Designing a minibinder against an FMN-binding flavin reductase domain protein

The target is an FMN-binding flavin reductase domain protein from Thermoproteaceae. Its site brings together a helix near the N-terminus, several strands, and nearby loops and helices. The binder has 77 residues and three helices.

Target sequence: MSITGELLKAIMRNYPTGVTIVTTVYNNEYYGLTVNSFTSLSLDPPLVLIAIDKRLVSHEAIDKSNVYAVNILPDDMKDLAIKFATAPREERFKGLRIKTAKTGSPIIEGAIAYLDCRVTAKYPGGDHTIFVGEVVDAQIMNNKLPLIYYNRGYYSIKQATPLQ

Starting binder: SREEREFERELREIEESIEELEEHGAIDGLALWSVDYLARRLDALYREYARRNPRRARRIEEAKRRLKKAEARIRQL

Every structure and binding change here comes from a computational model judging predicted interfaces, not from measurement. Each candidate makes substitutions in the best binder so far, called the template, and is compared with it.

Do L32M and S34D improve binding, or are they a liability?

Prediction: They improve it, and this candidate becomes the template. In the binder's second helix, D34 turns a hydrogen bond with target K9 into a salt bridge, a plausible source of the gain. M32 still packs against target D53 and R55 but leaves L56. Elsewhere, binder W33 gains contact with K9, and binder H24 loses its hydrogen bond to target R152.

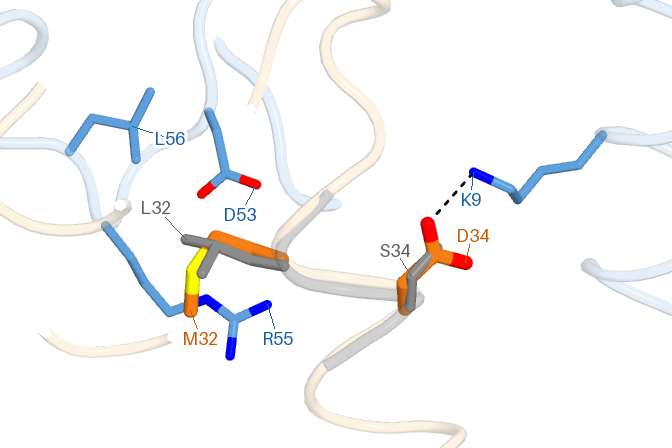
L32M and S34D, with old side chains in gray, new ones in orange, and target K9, D53, R55 and L56 in blue. The close-ups each come from a single predicted structure, whose polar contacts are dashed; the discussion ignores those that don't recur across predictions.

True or false: M32L with Q76E strengthens binding.

Prediction: False; binding is essentially unchanged, and the template stays. Leucine keeps the packing on target R55 but loses D53. In the third helix, position 76 bonds to target R92 through its backbone, which glutamate does equally well.

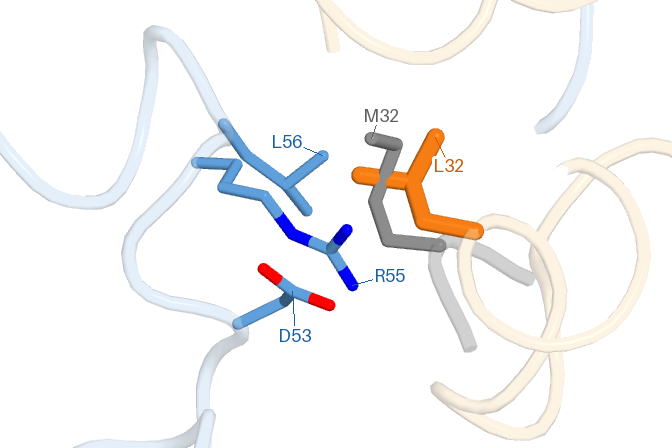
M32L beside target D53, R55 and L56.

M32Y with L77Y: keep or toss?

Prediction: Toss; binding is far worse. The model cannot place this binder with confidence. In the template, M32 lies against target D53 and R55, while the C-terminal L77 packs on target L33 and A85 and hydrogen-bonds through its backbone to V57 and S58. Either tyrosine may be too bulky.

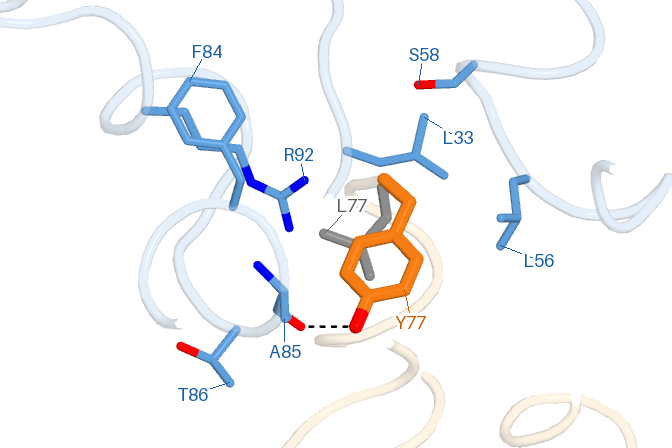
L77Y among target L33, S58, A85 and their neighbors.

What would you expect from E22D with Y37H?

Prediction: Roughly unchanged binding, so neither is adopted. Position 22, in the first helix, only grazes target T86 either way. In the second helix, histidine reproduces tyrosine's packing and hydrogen bond with target E6, as a polar ring reasonably can.

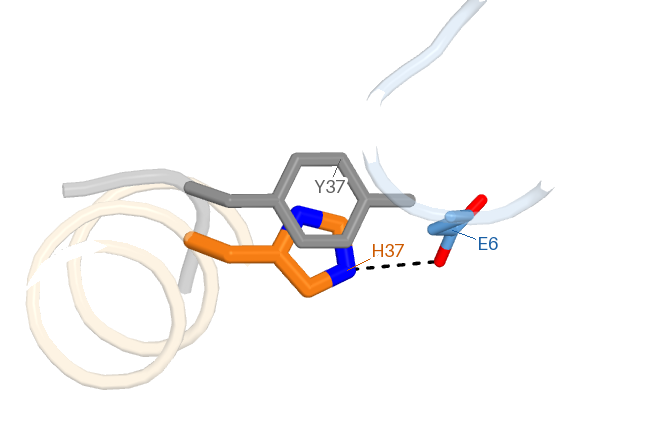
Y37H beside target E6.

Should we expect E23T with R75E to leave binding intact, or change it?

Prediction: Change it, for the worse. Position 23 stays at the fringe. Binder R75 sits close to target R55, so reversing its charge looks attractive, but glutamate forms no salt bridge and loses the packing on R55. Binder L77 also loses its backbone bond to target V57. Arginine's packing may outweigh the repulsion.

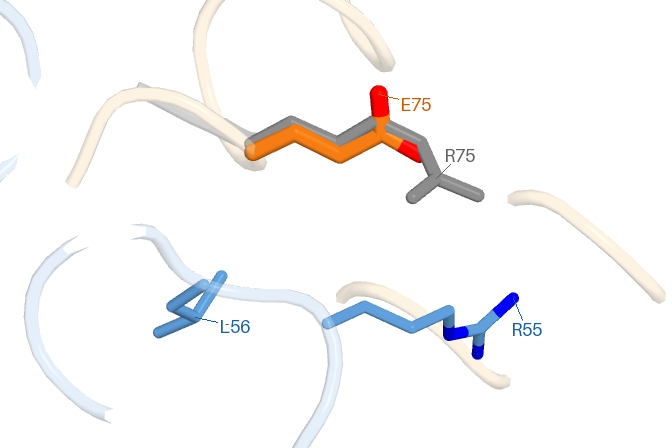
R75E beside target R55 and L56.

Is binding lower or higher after E20V with R41Y?

Prediction: Lower. In the first helix, valine still touches target R152 but cannot make glutamate's salt bridge. Position 41 has no stable target contact before or after, so the lost charge pair is the likelier cause.

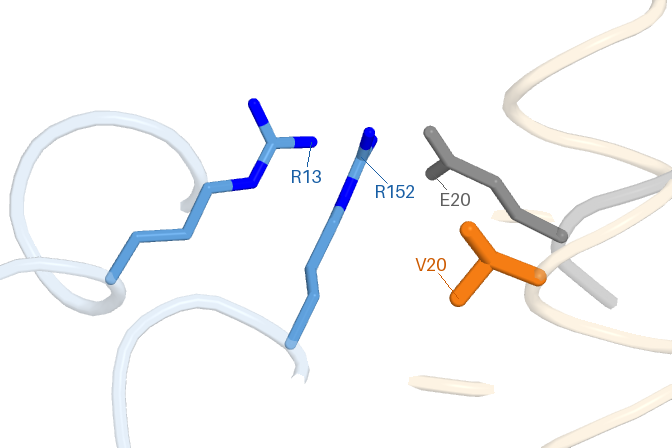
E20V beside target R13 and R152.

Do G25I and I27H help binding, or hinder it?

Prediction: They hinder it. Both lie in the loop after the binder's first helix. I25 gains packing on target A85, while H27 keeps target Y149 but trades T34 and Y154 for N36. A polar ring may suit this partly aromatic surface less well than isoleucine, or the loop may need glycine's flexibility.

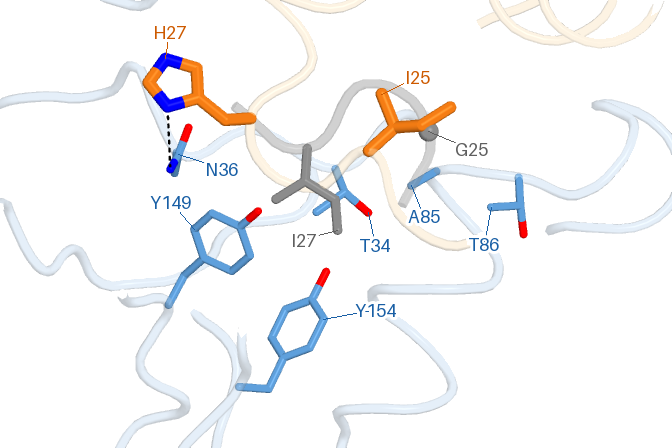
G25I and I27H near target T34, N36, A85, Y149 and Y154.

True or false: I27L with G29K strengthens binding.

Prediction: False; binding gets weaker. Leucine still packs on target T34, Y149 and Y154, and K29 keeps the backbone bond to target H128. Farther away, binder L77 loses its backbone bond to target V57. The local contacts do not explain the decline.

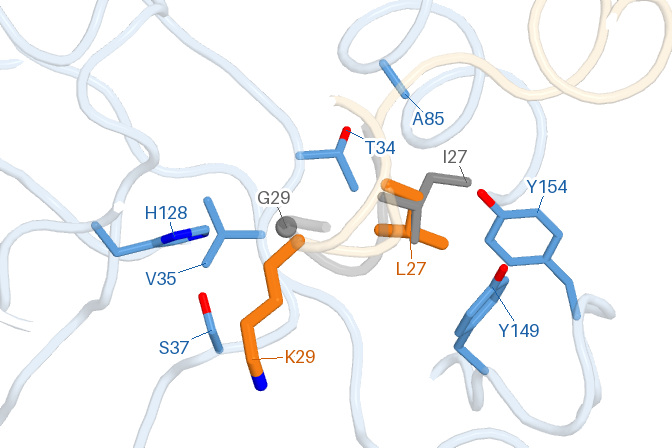
I27L and G29K near target T34, H128, Y149 and Y154.

I74S with R75V: worth keeping, or not?

Prediction: Not; binding is far worse, and no reliable binding arrangement emerges. In the template, I74 only brushes target L56, while R75 packs on target R55 and bonds to V57's backbone. Serine and valine both favor helices poorly and might unsettle the end of the third helix.

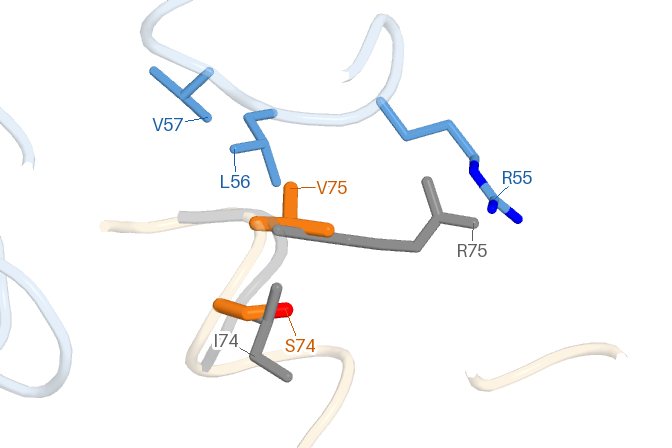
I74S and R75V laid onto the earlier design's pose, near target R55, L56 and V57.

What would you expect if we applied R75S and L77Y?

Prediction: Much weaker binding, with no trustworthy placement on the target. Serine removes the long side chain that lay against target R55, and tyrosine again replaces the leucine against target L33 and A85, where crowding is plausible.

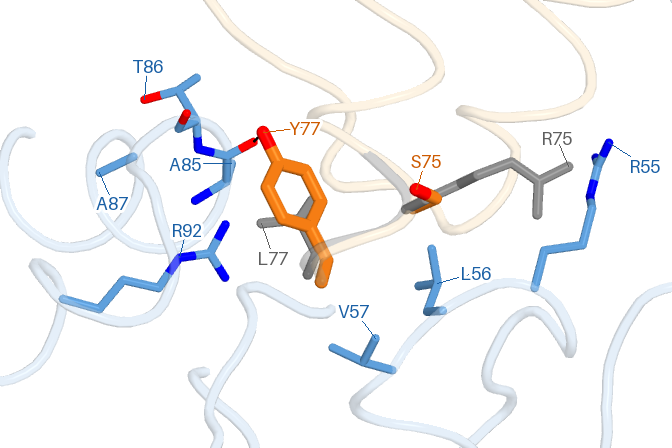
R75S and L77Y near target R55, V57, A85 and R92.

Do Q76V and L77E leave binding intact, or change it?

Prediction: They change it, much for the worse. The model finds no convincing complex. Q76's bond to target R92 used only its backbone, so suspicion falls more on glutamate, which would bring a charge to nonpolar target L33 and A85.

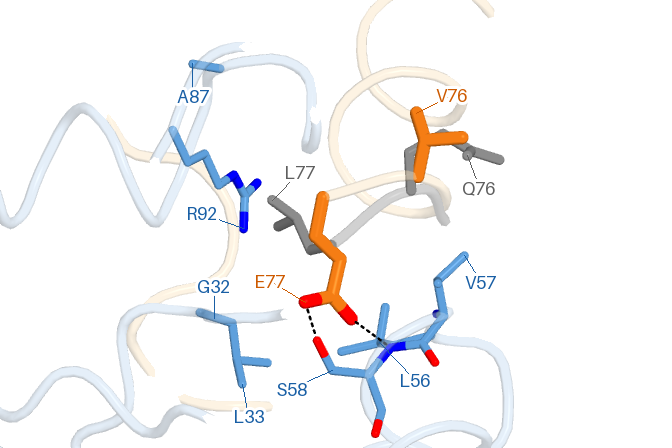
Q76V and L77E near target L33, V57, S58 and R92.

After H24N with L77Q, is binding lower or higher?

Prediction: Lower. Position 24 stays marginal, near target A85 and T86. Q77 retains leucine's contacts, adds packing on target R92 and hydrogen-bonds to A85's backbone, although binder Q76 loses its bond to R92. Extra contacts may not repay the cost of tucking a polar amide into leucine's place.

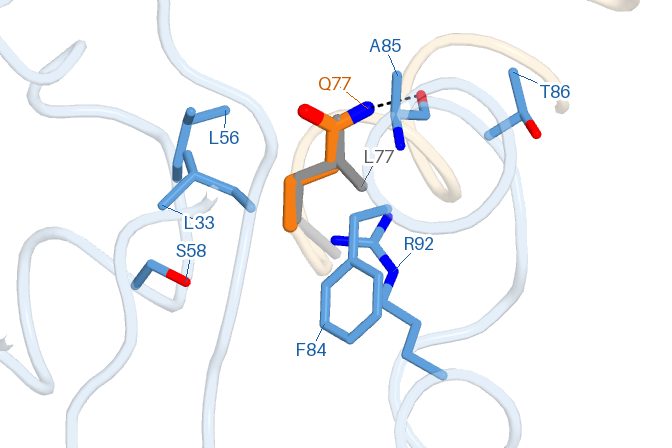
L77Q among target L33, S58, A85 and R92.

Are D36S and L77Y an improvement, or a liability?

Prediction: A severe liability, leaving the binder's placement uncertain. Serine cannot make the salt bridge from D36, in the second helix, to target R55. But L77Y has now given this result with different partners, which points to the tyrosine and leaves the bridge's worth unresolved.

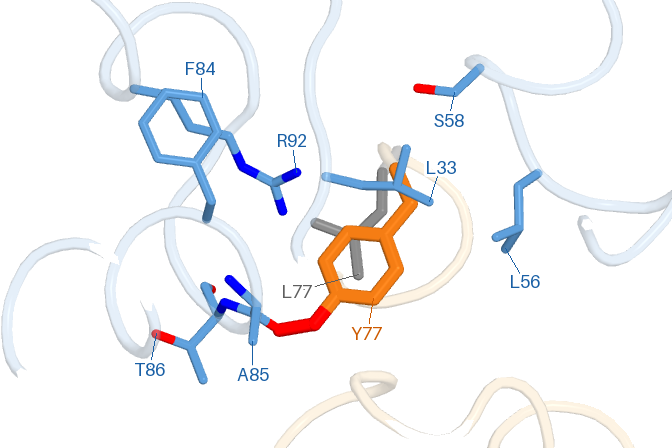
L77Y beside target L33, F84, A85 and T86.

True or false: I27L with R75S makes binding stronger.

Prediction: False; it weakens. L27 keeps isoleucine's partners, and binder M32 gains target L56. S75 holds the backbone bond to target V57 but loses the packing on R55, as glutamate did. That loss may be responsible, though I27L also appeared in an earlier weaker candidate.

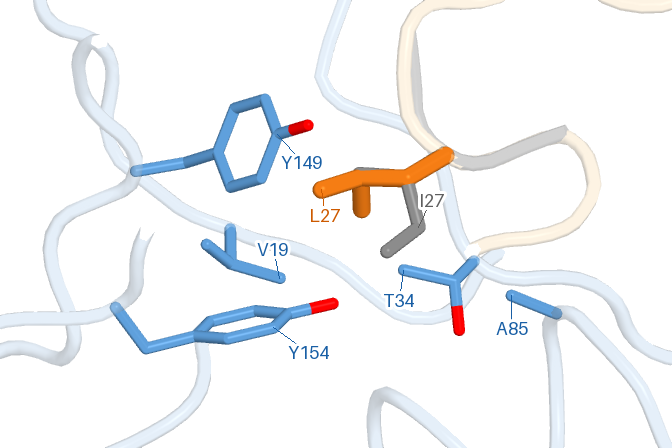
I27L near target V19, T34, Y149 and Y154.

L30W with M32L: keep or toss?

Prediction: Keep; binding improves greatly, and this becomes the template. At the start of the second helix, L30 packed only on target K9, whereas tryptophan spreads across L8, K9 and M12. L32 packs on target R55 and L56, and binder D34 loses its packing on K9 but keeps the salt bridge. Since M32L was part of a neutral pair earlier, the broad hydrophobic ring probably supplies the gain.

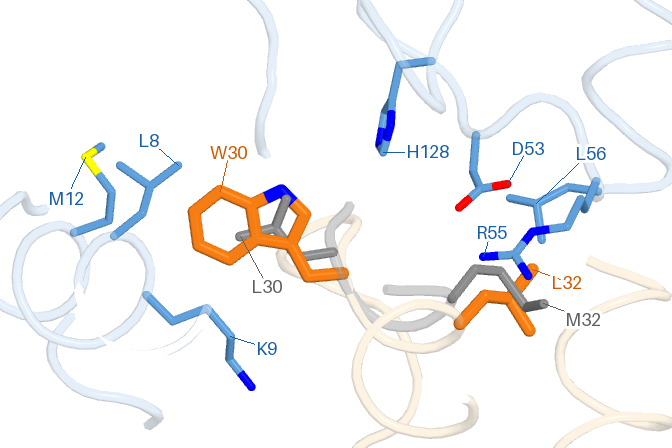
L30W and M32L near target L8, K9, M12, R55 and L56.

What should we expect from Y37D with Q76E?

Prediction: About the same binding, so the template stands. Aspartate gives up tyrosine's hydrogen bond and packing with target E6 and puts like charges together, while E76 keeps the backbone bond to target R92. The contacts do not explain this tolerance; perhaps position 37 contributes little.

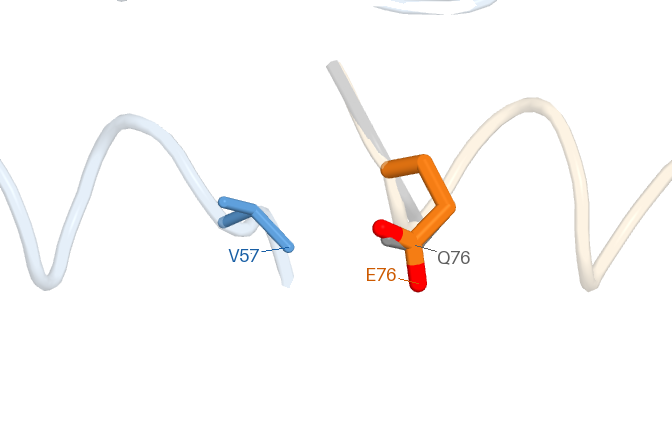
Q76E beside target V57.

Will E22I with L77P leave binding intact, or change it?

Prediction: Change it, greatly for the worse. Position 22 still only skims target T86. Proline, which has no backbone NH, loses the bonds to target V57 and S58 and the packing on A85, and binder Q76 lets go of target R92. New contacts from binder L32 to target D53 and binder R75 to R55's backbone apparently cannot compensate.

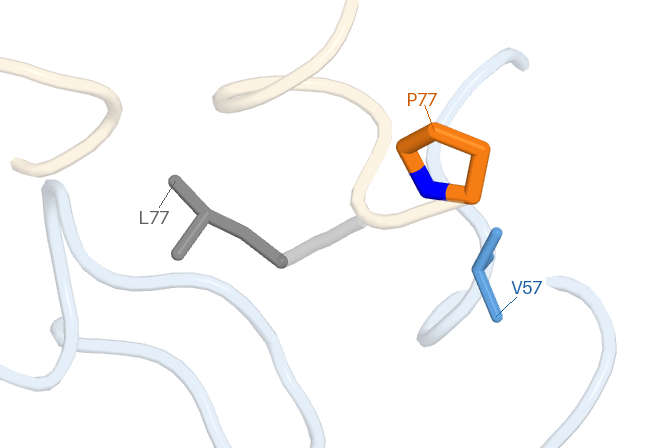
L77P near target V57, with the old binder laid onto the new pose.

The best design overall is the candidate from L30W with M32L. Position 32 is back to leucine, so it differs from the start only by L30W and S34D. Its modelled interface is confident, and its predicted binding is far better than the starting binder's.

Final binder: SREEREFERELREIEESIEELEEHGAIDGWALWDVDYLARRLDALYREYARRNPRRARRIEEAKRRLKKAEARIRQL

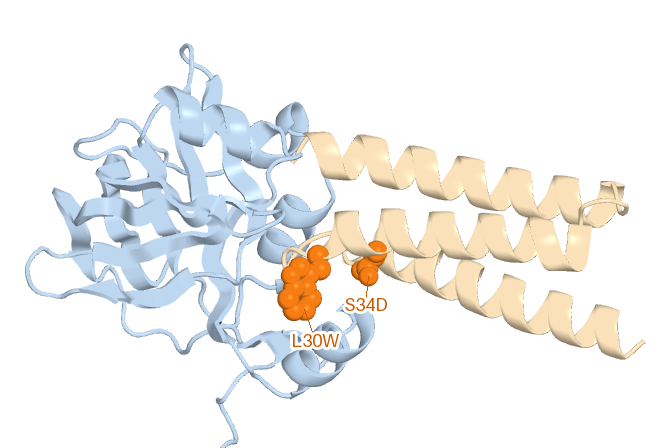
The final complex, with the target pale blue, the binder pale orange, and side chains that differ from the start as orange spheres.

So what does this target want? Because substitutions came in pairs, individual credit remains an inference. The predictions favor a large hydrophobic ring at binder position 30, covering target L8, K9 and M12, and acidic side chains at 34 and 20, facing target K9 and R152. They favor isoleucine at 27 against target T34 and Y149, with the loop's glycines retained. At the C-terminus they favor arginine at 75, packed on target R55 despite the like charge, and leucine at 77, against target A85 with its backbone bonded to V57 and S58.

Binder W33 on the target's first helix and D36 paired with target R55 also belong to the modelled interface, though their separate value is untested. Position 32 accepts leucine or methionine, 37 accepts histidine or aspartate, and 76 accepts glutamate. Above all, the predictions argue against shortening the side chain at 75, or putting an aromatic, charged, polar or proline residue at 77.